# Nanobody variants against Arabidopsis pyridoxal reductase PLR1

The nanobody covers a surface of chloroplastic pyridoxal reductase (PLR1) from Arabidopsis thaliana that consists mostly of loops, along with a short helical stretch and a little strand. Aliphatic and aromatic side chains mix there with polar groups.

Target sequence: CSNNTSNITTFKPLKLPLFWPWQKVKMGPLSVSPMGFGTWAWGNQLLWGYQTSMDDQLQQAFELALENGINLFDTADSYGTGRLNGQSERLLGKFIKESQGLKGKQNEVVVATKFAAYPWRLTSGQFVNACRASLDRLQIDQLGIGQLHWSTASYAPLQELVLWDGLVQMYEKGLVRAVGVSNYGPQQLVKIHDYLKTRGVPLCSAQVQFSLLSMGKEQLEIKSICDELGIRLISYSPLGLGMLTGKYSSSKLPTGPRSLLFRQILPGLEPLLLALSEIAKKRGKTMPQVAINWCICKGTVPIPGIKSVRHVEDNLGALGWKLTNDEQLQLEYAAKESPKSMIQNIFQTR

Starting nanobody: QVQLVETGGGLVQPGGSLRLSCTASGFTFSNWAMHWVRQAPGKGLEWLSGDIPSGGTTSYADSVKGRFTISRDNAKNTLYLQMNSLQPDDTAVYFCARETYYVGYVNWMDYWGQGTQVTVSS

Backbone model:
Amino acid sequence: CSNNTSNITTFKPLKLPLFWPWQKVKMGPLSVSPMGFGTWAWGNQLLWGYQTSMDDQLQQAFELALENGINLFDTADSYGTGRLNGQSERLLGKFIKESQGLKGKQNEVVVATKFAAYPWRLTSGQFVNACRASLDRLQIDQLGIGQLHWSTASYAPLQELVLWDGLVQMYEKGLVRAVGVSNYGPQQLVKIHDYLKTRGVPLCSAQVQFSLLSMGKEQLEIKSICDELGIRLISYSPLGLGMLTGKYSSSKLPTGPRSLLFRQILPGLEPLLLALSEIAKKRGKTMPQVAINWCICKGTVPIPGIKSVRHVEDNLGALGWKLTNDEQLQLEYAAKESPKSMIQNIFQTR
Amino acid sequence: QVQLVETGGGLVQPGGSLRLSCTASGFTFSNWAMHWVRQAPGKGLEWLSGDIPSGGTTSYADSVKGRFTISRDNAKNTLYLQMNSLQPDDTAVYFCARETYYVGYVNWMDYWGQGTQVTVSS
């Protein structure tokens, strides 16, 4: 075994990884960590209070995630408020480029981004150009996953076919290694899967709100279809925007616009929060770690947000263990007893 | 088509008061949560307050709690912000915004007014 060959005072023992390489999950041609991180907060002044003075801590948090074997980072071309439009992608690209641990290995990071279905994206060429703009902001030559951010089926079905052709072209031109969708419901998910399959393009991922606060009939049907078709489900908002952390109560609400949502939903969550707390105490874990682990146990890849080194440290504790089946059922039962759940994305289709 | 129009901004001395109004059209105002947000010169967006139409549920940023009061009149399709004890660092463009239905949309708000300028200066 490795030897402390002299009294080097800064030498530290090697640590076991939080998860083993065989615990990575398949996402089409990609092998991804069992949890990724979302970058919605990067450049979001309004909801998350982003300031550029935070960039050094965000970079340290990114490095901590990499050091612990995380290779999936999810962003979007729409992330960033006001003048910071696209800032999330710019920051992620900067951190990848500047990372000492990735020197010569930048291709080992799986960058997932999303292209908004804006009303001015009306040709497949315009959608491909959105991908090229994302690559420019990210300063990389190829995405791991290019995702259509939401379906236009409910209001502009002809636009959607154009966007699907754009995904095909992104794949054929080698701009993305894999193609995915976000906010697709069960029926539309099957339709795009079949559409892409006939064109030789596998649909590798689907990203929806999925958590102990968002596991209703439709979300479970999406999960079932993904399992049947070989599509990996990526879970966004696995902590319910913080409602599942145990940090808040009816007398201790978050600052910012989330406080209205918390006032509506949080009072009904006591059974679920008690079940989370009980299991967390029993396992020597935190409530966020239990909630994220549940998503992993359901066969999804959760992407909690990166806001600070401390949050990443805590979220990494969701790895390396599994809830028992009884614990999962206890949480699911408590969640079903709650009178309120998270509202689904308005663009989620059937 | 959704429109939000802010009025009531202006110049006020420190310690003074203003009442901002936001007139809404093109949607069923009484069904939507609404917010006030400001942007000071050279600064980012700062959320101030939000209001739900039913039940009278409101919330405030710590920076304005106790000084600002959000309210609405559903019959007039109008959102209000009563601002008291104004200080120079309250100088900003003030926007009203409609909360979107879904989690995960970038800005939490889908429609914004054009803003009204508030200047607090002696």

All structures and binding effects here are computed, and only experiments could confirm them. Numbering runs sequentially along each chain, without an antibody scheme.

At the start, the binder's CDR2 lies along the target helix from Pro257 to Gln264. CDR3 reaches that helix and the target loops around Leu46, Ser78, Trp150 and Ile346. This design is the first running best.

## V106M/W108D

With V106M/W108D in CDR3, predicted binding is weaker. Binder Val106 originally makes a backbone hydrogen bond to target Asn44 and rests against Ser78 and Tyr79, while binder Trp108 meets target Leu47, Leu241, Pro257, Arg258 and Leu261. The variant cannot be placed reliably. Aspartate probably suits that largely nonpolar patch poorly, although either swap could be responsible.

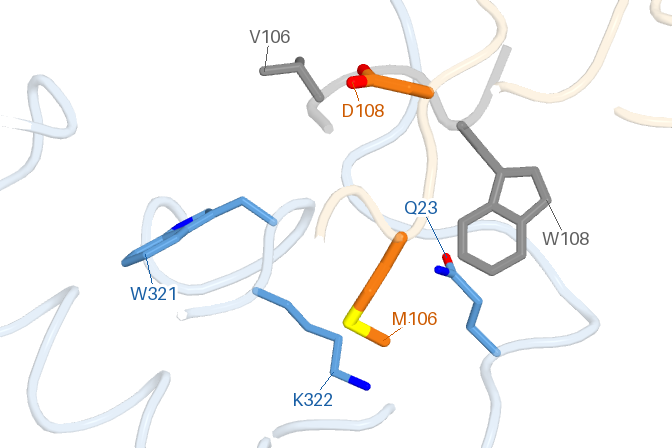
V106M/W108D with the old binder overlaid on the new pose, showing old side chains in gray, new ones in orange, and target Gln23, Trp321 and Lys322 in blue. Dashes in these pictures mark polar contacts in a single prediction; the description keeps to bonds found in a majority of the models.

## N107S/W108Q

The CDR3 pair N107S/W108Q also weakens predicted binding. Binder Asn107 only grazes target Leu46, Gly80 and Thr81, so trading the broad ring of binder Trp108 for a polar amide seems the likelier cause. No dependable pose is available to check this.

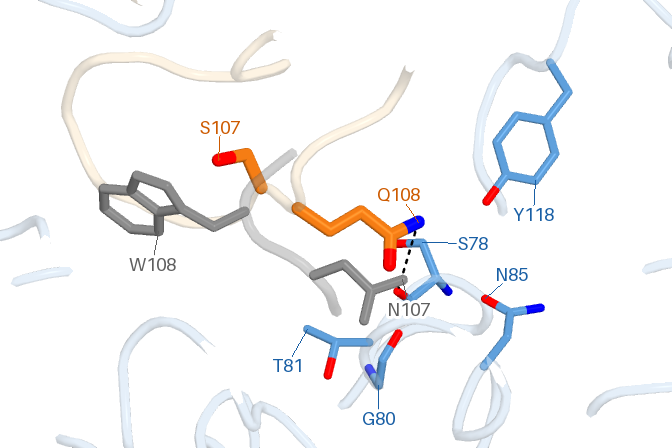
N107S/W108Q with the old binder overlaid on the new pose, alongside target Ser78, Gly80, Thr81, Asn85 and Tyr118.

## Y102K/N107D

With Y102K/N107D in CDR3, the modelled interface improves. Binder Lys102 keeps the tyrosine's contacts with target Ile346 and Phe347 but not Asn345, and binder Asp107 only brushes target Gly80 and Thr81.

Nearby, binder Gly104 and Tyr105 gain backbone hydrogen bonds to target Tyr79 and Ser78, respectively, while binder Val106 and Trp108 give up some packing. A better-seated loop may explain the gain, which cannot be assigned to either swap alone. Both enter the running best.

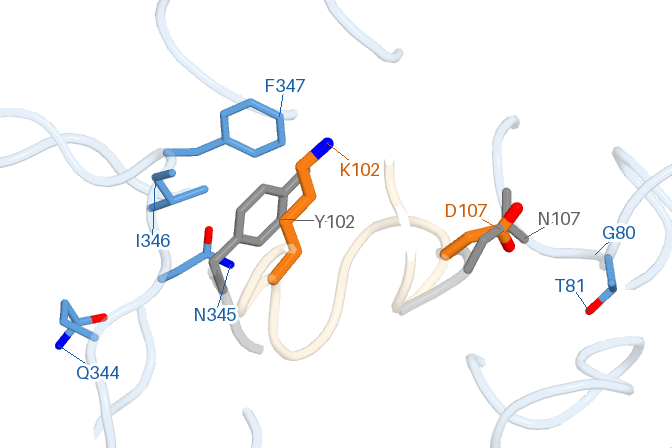
Y102K/N107D with target Gly80, Thr81 and Gln344 through Phe347.

## G50S

G50S in CDR2 makes predicted binding much weaker. Binder Gly50 lies just within reach of target Leu260, and the serine variant has no trustworthy placement. So faint a contact does not explain the loss; perhaps the position needs glycine's small size or backbone freedom.

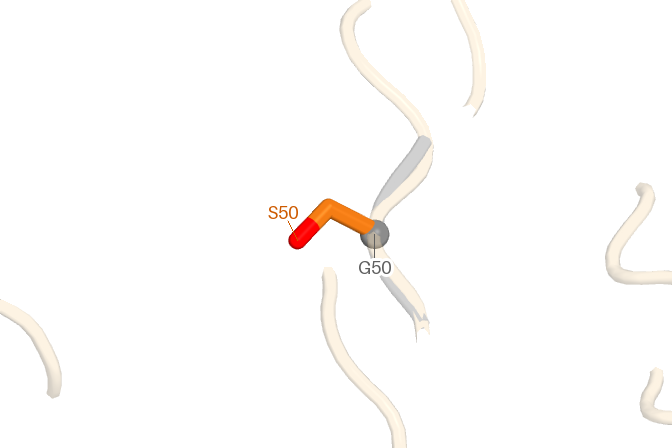
G50S with the old binder overlaid on the new pose and no target residue near enough to draw.

## W108F

After W108F in CDR3, the modelled interface deteriorates sharply. Binder Trp108 spans target Leu47, Leu241, Pro257 and Leu261, whereas the phenylalanine variant's pose is uncertain. This isolated swap suggests that aromatic character alone is insufficient, and that the larger indole is needed to bridge these residues.

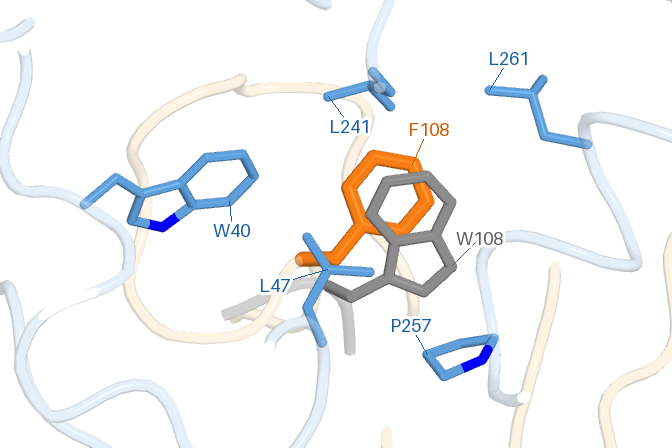
W108F with target Trp40, Leu47, Leu241, Pro257 and Leu261.

## M109I

M109I, also in CDR3, gives far weaker predicted binding. Binder Met109 rests against target Leu46 and Pro257, and no reliable arrangement emerges with isoleucine. Both are hydrophobic, so shape probably matters: isoleucine branches near the backbone and lacks methionine's flexible reach.

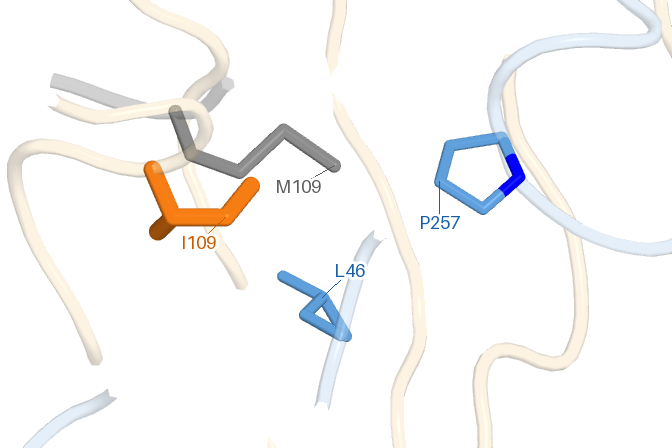
M109I with target Leu46 and Pro257.

## G50N

With G50N in CDR2, predicted binding is again much weaker. The glycine's marginal contact with target Leu260 gives way to an uncertain pose. Asparagine and serine fare alike, consistent with little room for a side chain, although both are polar and that could also matter.

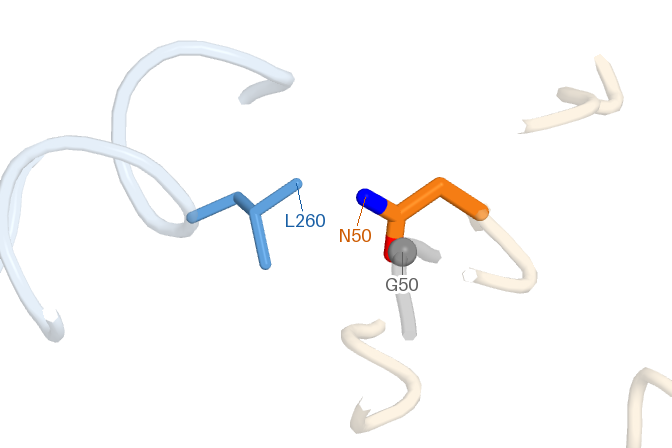
G50N with target Leu260.

## I52A

The CDR2 swap I52A makes predicted binding much stronger. Binder Ile52 touches target Leu260 and Gln264, and alanine retains only Gln264. Elsewhere, binder Trp32 and Thr57 gain packing against target Ile346 and Gln264, respectively, and binder Val106 forms a backbone hydrogen bond to target Asn44.

The smaller side chain may let the binder settle more comfortably, despite some lost CDR3 packing on target Leu241 and His149. I52A joins the running best.

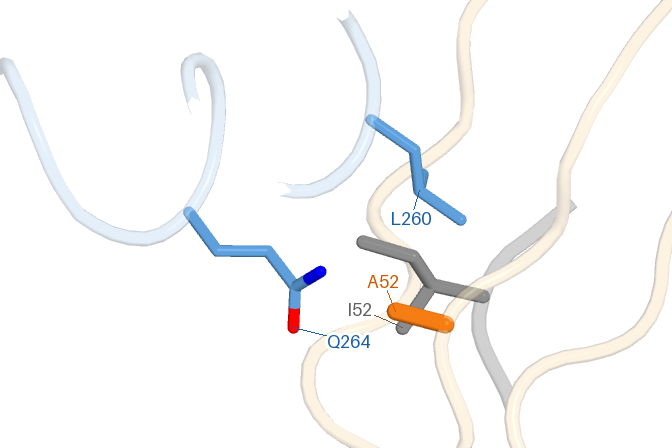
I52A with target Leu260 and Gln264.

## W108S/M109F

Under W108S/M109F in CDR3, the modelled interface deteriorates greatly. Binder Trp108 covers target Trp40, Leu47, Leu241, Pro257 and Leu261 in the running best, but serine scarcely reaches Leu47. Binder Phe109 preserves the contacts with target Leu46 and Pro257. The vacated tryptophan site is thus the likelier problem, though the swaps are not separated.

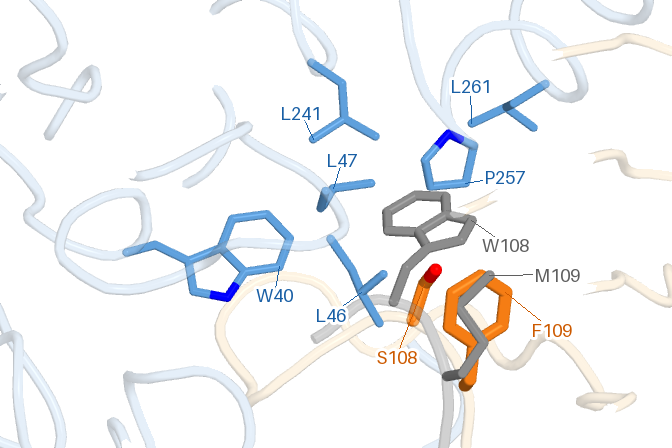
W108S/M109F with target Trp40, Leu46, Leu47, Leu241, Pro257 and Leu261.

## A52N/V106R

A52N/V106R, spanning CDR2 and CDR3, weakens predicted binding. Binder Asn52 replaces alanine's packing on target Gln264 with a hydrogen bond and touches Leu260. Binder Arg106 keeps the backbone bond to target Asn44, adds one to Trp40, hydrogen-bonds to Tyr118, and packs against Ser78 instead of Gly80.

These richer contacts do not explain the decline. Renewed bulk at binder position 52 or the cost of burying polar groups might contribute.

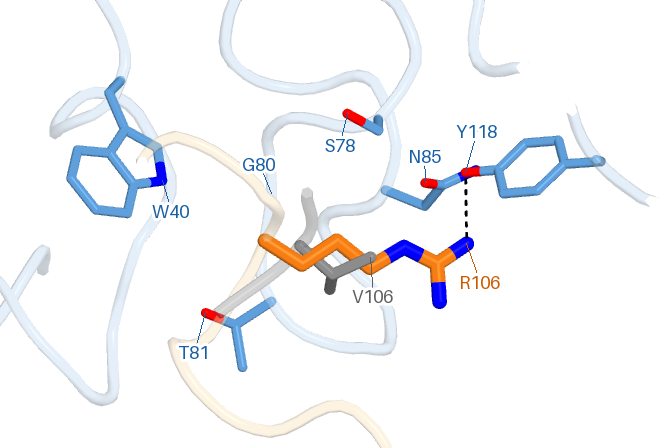
V106R with target Trp40, Ser78, Gly80, Thr81, Asn85 and Tyr118.

## D51M/V106K

D51M/V106K, spanning the same loops, strengthens predicted binding. Binder position 51 hardly meets target Leu260 before or after. Binder Lys106 keeps valine's backbone bond to target Asn44 and adds one to Trp40, while its side chain hydrogen-bonds to target Asn85 and the backbone of Ser78 and Gly80.

An ammonium group plausibly suits this cluster of oxygen acceptors, but an indirect contribution from D51M remains possible. Both swaps are carried into the running best.

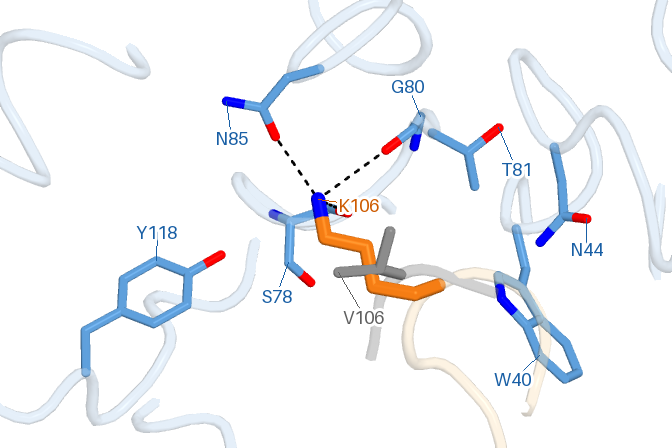
V106K with target Trp40, Asn44, Ser78, Gly80 and Asn85.

## Y101M/K106Q

Y101M/K106Q in CDR3 leaves predicted binding about the same. Binder Tyr101 hydrogen-bonds to target Gln209 and lies against Leu241, Leu261 and Met342 through Asn345. Methionine loses these contacts but touches target Ile346 and keeps the backbone pairing with it.

Binder Gln106 retains the backbone bonds to target Trp40 and Asn44 without lysine's side-chain bonds. New hydrogen bonds from binder Asp107 to target Asn44 and Gln45 may compensate. The running best stands.

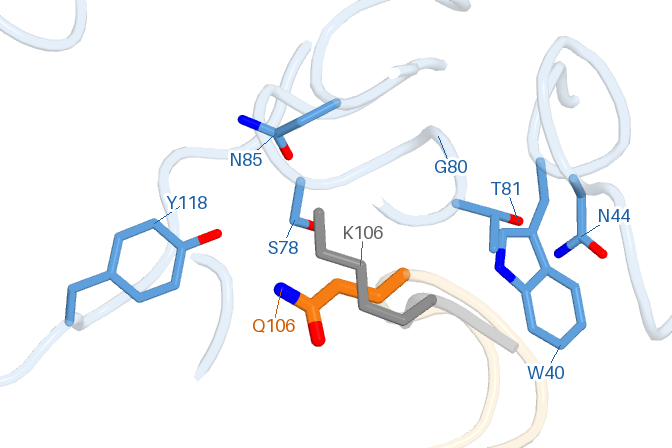
K106Q with target Trp40, Asn44, Ser78, Gly80 and Asn85.

## Y101W

With Y101W in CDR3, predicted binding is essentially unchanged. Binder Trp101 lacks the bond to target Gln209 but packs against Ile343 and Ile346, preserving the backbone pairing with the latter. That pairing may matter more than the exact side chain. The running best keeps tyrosine.

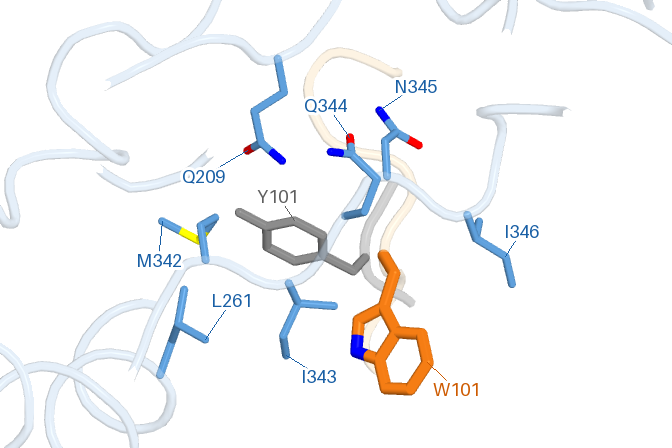
Y101W with target Gln209, Leu261 and Met342 through Ile346.

## D107T/M109V

Following D107T/M109V in CDR3, the modelled interface deteriorates severely. In the running best, binder Asp107 sits against target Leu46 and Thr81, and binder Met109 against target Leu46 and Pro257. The variant adopts a different pose, with both new residues touching target Phe11. As with M109I, branching near the backbone may fit poorly, though D107T could share the blame.

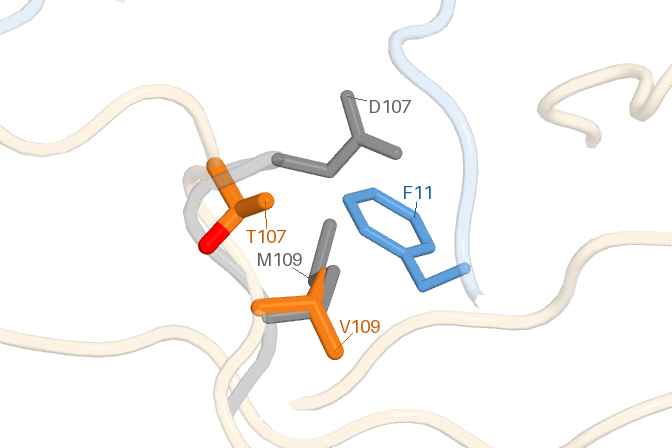
D107T/M109V with the old binder overlaid on the new pose, alongside target Phe11.

## D51M/I52A/Y102K/V106K/N107D

The best design overall carries D51M/I52A/Y102K/V106K/N107D. Its predicted binding is much stronger than the start's, and its interface is modelled with confidence.

Final nanobody: QVQLVETGGGLVQPGGSLRLSCTASGFTFSNWAMHWVRQAPGKGLEWLSGMAPSGGTTSYADSVKGRFTISRDNAKNTLYLQMNSLQPDDTAVYFCARETYKVGYKDWMDYWGQGTQVTVSS

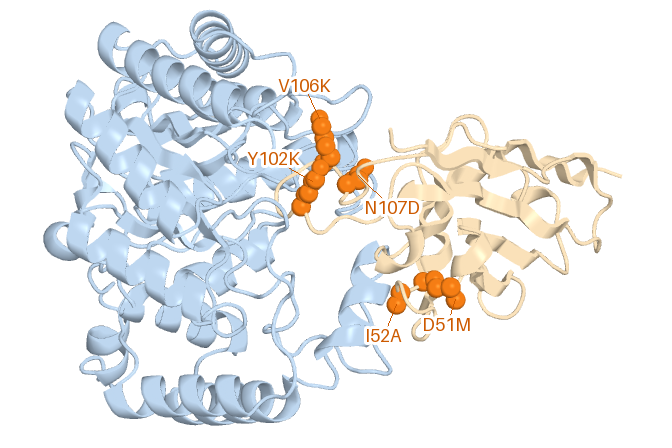
The whole final complex, with the target pale blue, the binder pale orange and side chains that differ from the start as orange spheres.

## What PLR1 wants from a binder

The predictions favor a hydrophobic core, with binder Trp108 across target Leu47, Leu241, Pro257 and Leu261, and unbranched binder Met109 against target Leu46 and Pro257. Binder framework residues Val37, Trp47 and Trp112 extend this packing.

Around it, they favor CDR3 backbone hydrogen bonds, from binder position 101 to target Ile346 and from binder position 106 to target Trp40 and Asn44. On the binder, tyrosine or tryptophan serves at 101. Lys102, Lys106 and Asp107 are favored in combinations, with no individual benefit established.

Along the target helix, the models prefer small binder residues, Gly50 and Ala52, with binder Thr58 and Ser59 hydrogen-bonding to target Arg263 and Ser259. They argue against serine or asparagine at binder position 50, bulk at 52, smaller replacements for Trp108, and beta-branched side chains at 109.